A binder for this site on an Arachis globin domain-containing protein has two kinds of chemistry to satisfy. The helical surface carries greasy side chains that favor burial, flanked by charged ones that need water or a polar partner.

The target: MEFTEEQEALVVNSWDVLKNNSADLGLKFFLKIFSAAPAATALFSYLKDSKVPLDQNPKLKTHATIVFVMIGESAIQLRKTGKAMDESDLKHLGAVHFKFGVLHEHFQVARKALLETIKEGGGELWSPALSNAWGVAYDHLVASIESQIK

The starting nanobody: QVQLVETGGGLVQAGGSLRLSCAASGSISSIREMGWFRQAPGKEREFVATIFPRLGITYYADSVKGRFTISRDNGKNMVYLQMHSLKPEDTAIYYCAAALWFALGDEEDYDYWGQGTQVTVSS

Backbone model:
Amino acid sequence: MEFTEEQEALVVNSWDVLKNNSADLGLKFFLKIFSAAPAATALFSYLKDSKVPLDQNPKLKTHATIVFVMIGESAIQLRKTGKAMDESDLKHLGAVHFKFGVLHEHFQVARKALLETIKEGGGELWSPALSNAWGVAYDHLVASIESQIK
Amino acid sequence: QVQLVETGGGLVQAGGSLRLSCAASGSISSIREMGWFRQAPGKEREFVATIFPRLGITYYADSVKGRFTISRDNGKNMVYLQMHSLKPEDTAIYYCAAALWFALGDEEDYDYWGQGTQVTVSS
């Protein structure tokens, strides 16, 4: 499933703005996932013994930033190459998600969290059309990752 | 394989500055993270700072946050650790490390290590 040219433009233009605030937005993204699925915190070893609140955990913030940037960059790469990520990165992501038993429904929780995060971070750029465009980009990424999960 | 060579260590007065460099060579296209660890005499090696070069993301240990800056050279396979406001407790052998995937400061997840460079901060 590919972008329309209009959806590609929306994603590209918004990513320049969203990326500049990727640390805060990445953290918000993960906090929304944990709010919807509290059991997911158990998947992250650095949260096990933490004495600080989730929103003040610097390792969580760093990891969440990485994931948020990878999602955004995958949408840009999808436009450039027709693939969301390089094959080696997809194999790593597939292996990690397989190890932790991640199902399609878990990706849908994250989908909602992502789109809500983009709404909060998009400011003047946000519209229902922008939200739909990011949903399409995310669905391409998830299909690619799921193709590496047995 | 990946080879890591640290340079820039030395003796510096407390409050001073020093810049460490790490040159990576070999199969470097597979590296997703590069970082710095340090080991003081008689202590365990500890995380200092790391960078994800393709993503431009950095992460620091609390003890160096605000004083140390990790960066990369565009187009070169160099990672730098700029150290300011140095304290005697920063005295250690500093090691460069690289990971094929995301290690986030967990020592056992780094795949390649340099031989280290000595930093000595006198009072």
């Amino acid at each position: 499933m590919e972008f329309t040219e209009e959806q590609e433009a929306l994603v590209v233009n918004s990513w320049d703005v969203l990326k500049n605030n990727s640390a805060d937005l990445g953290l918000k993204f993960f906090l929304k996932i944990f709010s919807a699925a509290p059991a997911a915190t158990a998947l992250f070893s650095y949260l096990k013994d933490s004495k600080v609140p989730l929103d003040q955990n610097p390792k969580l913030k760093t990891h969440a930033t990485i994931v948020f940037v990878m999602i955004g960059e995958s949408a840009i790469q999808l436009r450039k190459t027709g693939k969301a990520m390089d094959e080696s990165d997809l194999k790593h992501l597939g292996a990690v998600h397989f190890k932790f038993g991640v199902l399609h429904e878990h990706f849908q929780v994250a989908r909602k969290a992502l789109l809500e995060t983009i709404k909060e971070g998009g400011g003047e750029l946000w519209s229902p059309a922008l939200s739909n465009a990011w949903g399409v980009a995310y669905d391409h990424l998830v299909a690619s990752i799921e193709s590496q999960i047995k | 394989q990946v080879q890591l060579v640290e340079t820039g260590g030395g003796l510096v007065q407390a409050g001073g500055s020093l810049r460490l460099s790490c040159a990576a060579s070999g199969s470097i296209s597979s590296i997703r993270e590069m970082g710095w660890f340090r080991q003081a005499p008689g202590k365990e090696r500890e995380f200092v700072a790391t960078i994800f070069p393709r993503l431009g993301i950095t992460y620091y240990a609390d003890s160096v946050k605000g004083r140390f800056t990790i960066s990369r050279d565009n187009g070169k396979n160099m990672v730098y650790l700029q150290m300011h406001s140095l304290k005697p407790e920063d005295t250690a052998i500093y090691y460069c490390a690289a990971a094929l995937w995301f290690a986030l400061g967990d020592e056992e997840d780094y795949d390649y290590w340099g031989q280290g460079t000595q930093v000595t901060v006198s009072s």

Numbering is sequential along each chain and follows no antibody scheme. Every structure and outcome here reflects a model's prediction of the interface, and none was measured in a lab.

Problem: In the binder's CDR2 loop, F52 touches target I66, and L55 touches I66 and M70. In CDR3, L104 meets target T62 and H63 while its backbone hydrogen-bonds to K59. What does F52Y/L55M/L104G do?

Solution: This mutant is predicted to be strongly deleterious, and it cannot be placed reliably on the target. Glycine may cost packing and loosen the loop, but any of the replacements could be responsible.

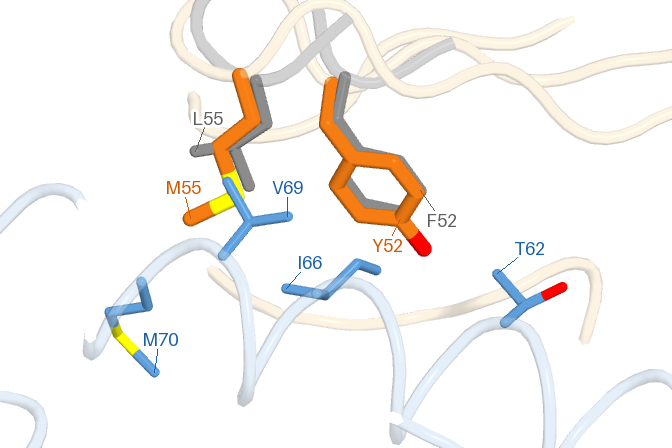
L55M and F52Y near target T62, I66, V69 and M70, with old side chains gray, new ones orange and target residues blue. Dashes in these pictures mark polar contacts in a single prediction; the text goes by what most predictions agree on, which may be fewer bonds.

Problem: Binder Y59, in CDR2, rests against target P58, K59 and T62. What if it changes along with those same two leucines, in L55T/Y59V/L104I?

Solution: The combination is expected to hurt badly. Again no dependable pose emerges. Three side chains that branch close to the backbone may fit poorly, though their effects cannot be separated.

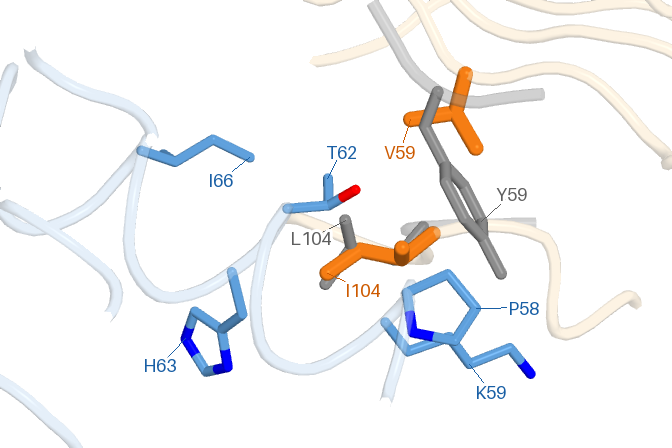
L104I and Y59V beside target P58, K59, T62, H63 and I66.

Problem: How does Y59G fare alone, removing the ring that lies against target P58, K59 and T62?

Solution: It is predicted to be deleterious. Glycine only grazes T62, and binder L104 loses both its hydrogen bond to K59 and its T62 contact. The tyrosine may help seat the neighboring loop.

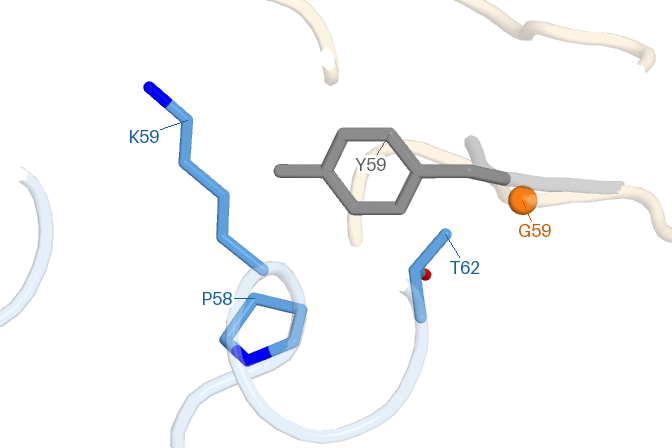
Y59G with target P58, K59 and T62.

Problem: Binder R54, in CDR2, has no lasting contact with the target. Does R54K matter?

Solution: The replacement is predicted to be neutral and is not kept. Lysine merely brushes target D86, so exchanging one positive charge for another probably changes little.

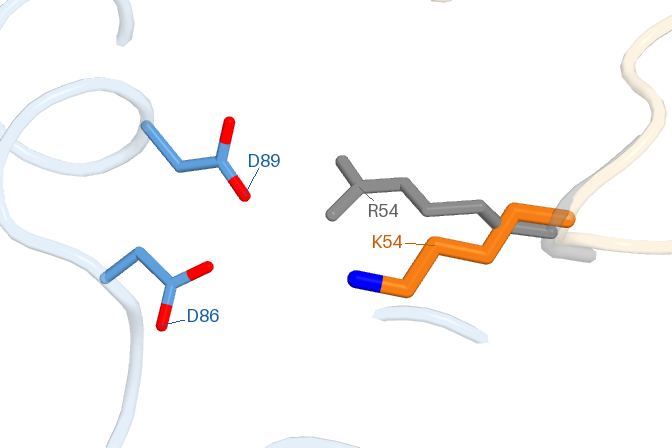
R54K near target D86 and D89.

Problem: What happens when Y59P puts proline in place of the tyrosine touching target P58, K59 and T62?

Solution: Proline is expected to hurt. It retains only T62, and binder L104 loses the same contacts as with glycine. Its small ring probably lacks the reach of tyrosine.

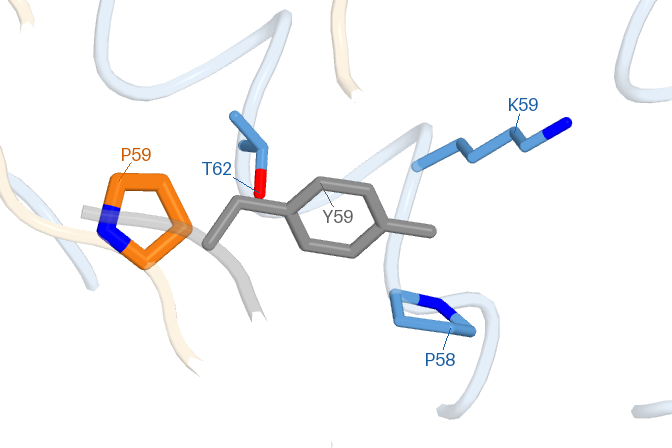
Y59P with target P58, K59 and T62.

Problem: In CDR1, binder R32 hydrogen-bonds to target S88 and forms a salt bridge with D89. What comes of R32K?

Solution: Little change is predicted, so the starting design remains the current lead. Lysine keeps the salt bridge without the hydrogen bond, suggesting that charge matters more.

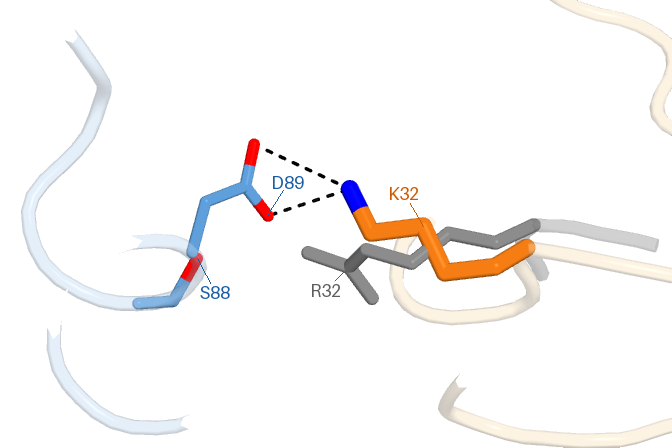
R32K beside target S88 and D89.

Problem: Binder W101, in CDR3, lies against target D89, H92 and L93, while R54 has no steady partner. How does R54K/W101Y compare?

Solution: The pair is predicted to be deleterious. Tyrosine touches target H92 and V96, K54 pairs with target D89, and binder R32 trades its S88 bond for contact with H92. Since R54K alone is neutral, W101Y is the likelier cause.

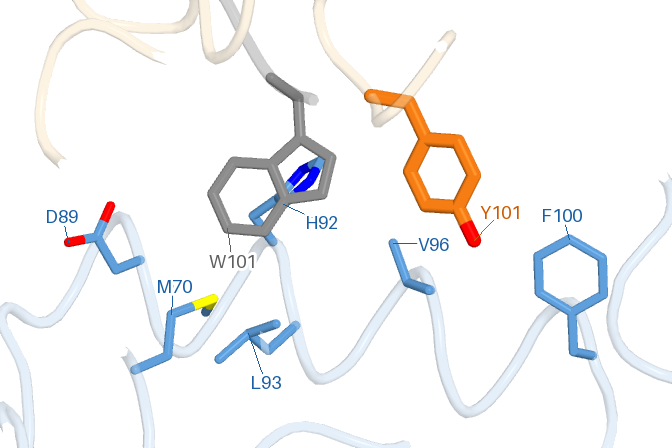
W101Y among target M70, D89, H92, L93, V96 and F100.

Problem: Binder L55 sits on target I66 and M70. What does an aromatic ring do here, in L55F?

Solution: It is predicted to be beneficial, and this mutant becomes the current lead. Phenylalanine keeps both contacts and adds target V69, although binder Y59 leaves T62. The broader side chain probably covers more of the hydrophobic patch.

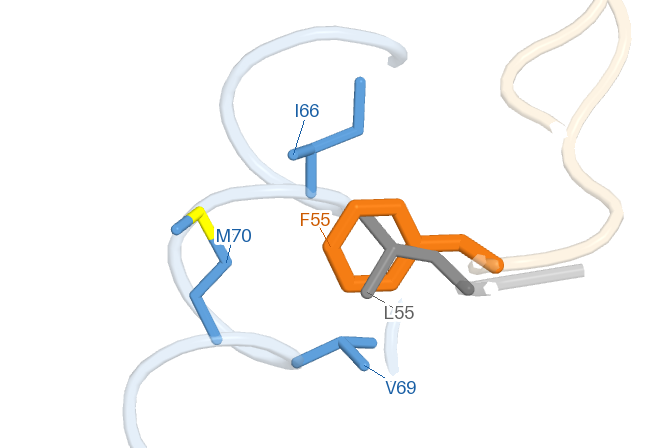
L55F against target I66, V69 and M70.

Problem: Binder R32 engages target S88 and D89, and F102 in CDR3 touches target I66 and M70. What follows from R32S/F102A?

Solution: Together they are expected to hurt. Serine only skims target H92, alanine meets H63, and neighboring CDR3 contacts rearrange. The lost salt bridge and the lost hydrophobic cover could both contribute.

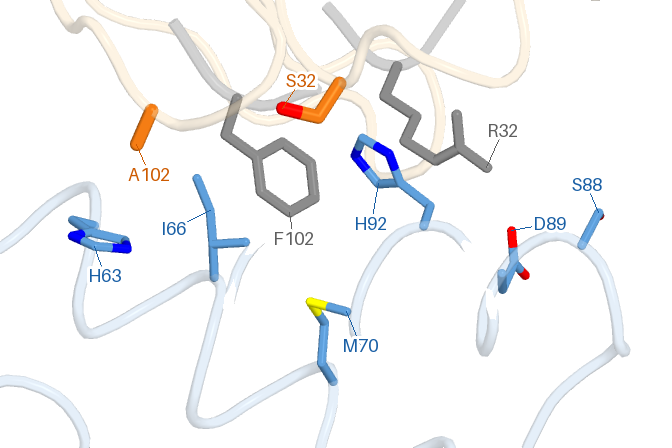
R32S and F102A with target H63, I66, M70, S88, D89 and H92.

Problem: Binder D106, in CDR3, forms a salt bridge with target K59. What does one more methylene do, in D106E?

Solution: The longer acid is expected to help, and it joins the current lead. Glutamate keeps the bridge and touches target Y46, plausibly through its extra reach. Elsewhere, binder R54 pairs with target E73, while binder I57 leaves I66.

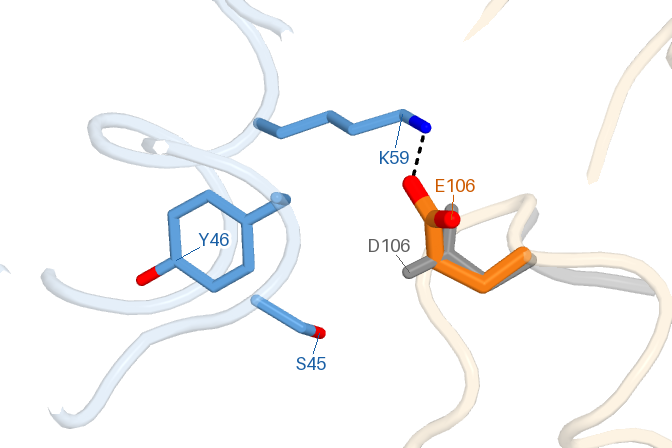
D106E near target S45, Y46 and K59.

Problem: Binder F102 covers target I66 and M70. How does F102I fare?

Solution: On this background it is predicted to be deleterious. Isoleucine contacts target H63 instead, and the bridge from binder R54 to E73 disappears. Losing the ring may leave the greasy patch less well covered.

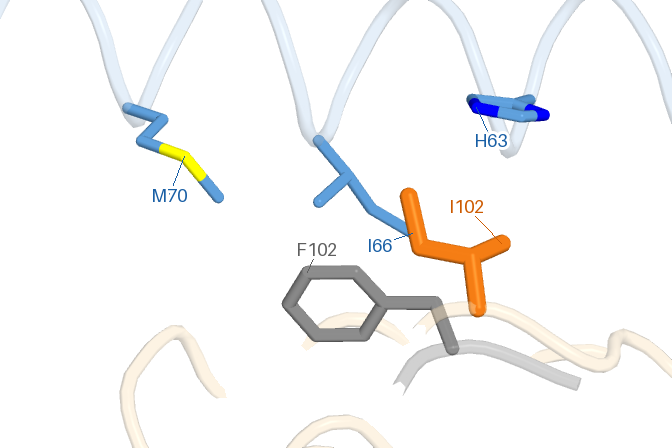
F102I with target H63, I66 and M70.

Problem: Binder F52 now touches target T62 and I66, its neighbor P53 has no stable contact, and F102 still covers I66 and M70. What about F52Y/P53W/F102I?

Solution: The trio is predicted to be beneficial and is carried forward. Y52 meets target I66 and M70, I102 meets H63 and I66, and W53 finds no steady partner. Binder R54 trades target E73 for a hydrogen bond to Q77. Tyrosine may cover surface that F102 vacates, or W53 may reshape the loop, but no single replacement can take the credit.

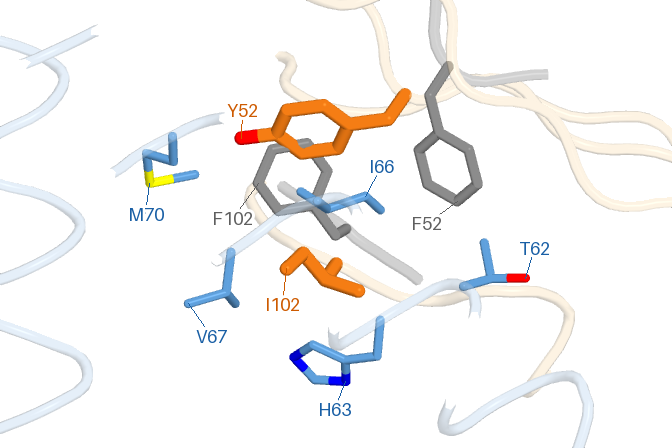
F102I and F52Y around target T62, H63, I66, V67 and M70.

Problem: Binder R32 still pairs with target D89. What is the effect of R32T?

Solution: Threonine is expected to hurt. It touches target H92, and CDR3 gains hydrogen bonds to target S45, K59 and H92, but these apparently do not make up for the salt bridge. That fits the tolerance of lysine here.

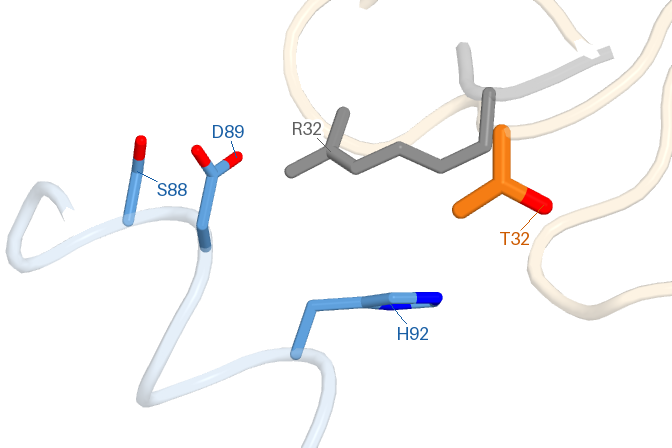
R32T near target S88, D89 and H92.

Problem: Binder W101 now contacts target M70, H92, L93 and V96, while D109, also in CDR3, grazes target S45. How does W101A/D109K perform?

Solution: This mutant is predicted to be beneficial and becomes the current lead. Alanine hardly reaches H92. Binder K109 and E106 both hydrogen-bond to target S45, and E106 gives up its K59 bridge. The new bonds may contribute, but the contacts do not explain why losing so much packing is tolerated.

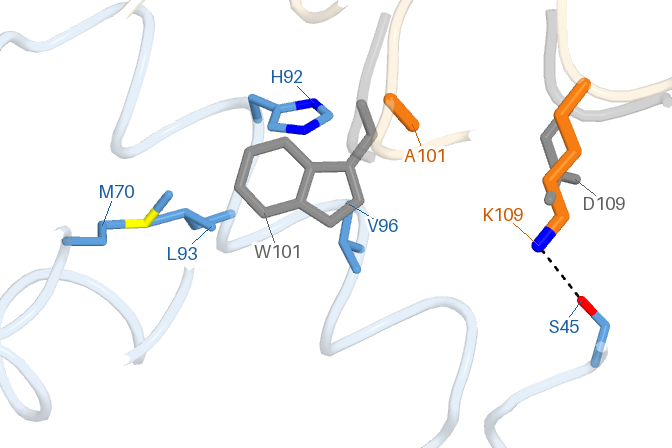
W101A and D109K with target S45, M70, H92, L93 and V96.

Problem: Binder Y52 rests on target I66. What does Y52L do?

Solution: Leucine is expected to hurt severely, leaving no trustworthy pose. The interface may depend on a flat aromatic ring here.

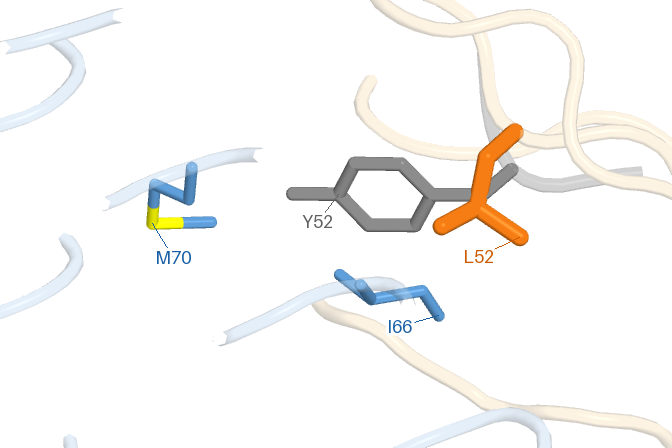
Y52L beside target I66 and M70.

Problem: Binder Y52 touches target I66, and Y59 touches P58 and K59. What happens with Y52L/Y59W?

Solution: The pair is predicted to be strongly deleterious, and its placement is uncertain. Y52L alone could account for this, so little can be said about tryptophan except that it offers no rescue.

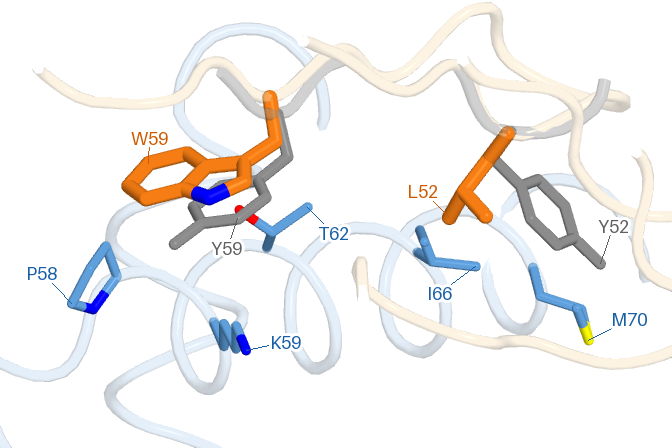
Y59W and Y52L laid onto the earlier design's pose, near target P58, K59, T62, I66 and M70.

The best design overall carries F52Y/P53W/L55F/W101A/F102I/D106E/D109K. It is predicted to be far better than the start, with a confidently modelled interface.

Its sequence: QVQLVETGGGLVQAGGSLRLSCAASGSISSIREMGWFRQAPGKEREFVATIYWRFGITYYADSVKGRFTISRDNGKNMVYLQMHSLKPEDTAIYYCAAALAIALGEEEKYDYWGQGTQVTVSS

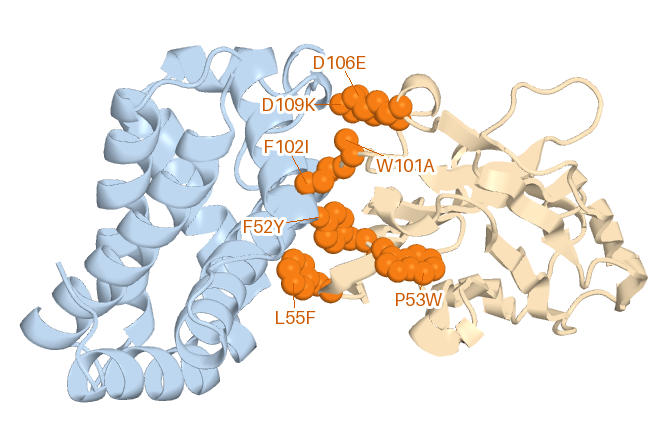
The final complex, with the target pale blue, the binder pale orange and side chains that differ from the start as orange spheres.

The predictions favor a binder that covers target I66, V69 and M70 with hydrophobic side chains: an aromatic ring at 52 and phenylalanine at 55, alongside the untested I57. Nearby, they favor binder Y59 against target P58 and K59, and L104 remains against T62 and H63. At the edges, they favor a positive charge at 32 for target D89, and glutamate over aspartate at 106.

Other preferences come as sets. Binder I102 is favored in the company of Y52 and W53, and K109, which reaches target S45, is favored together with A101. The changes to avoid are leucine at 52, glycine or proline at 59, and a small uncharged residue at 32.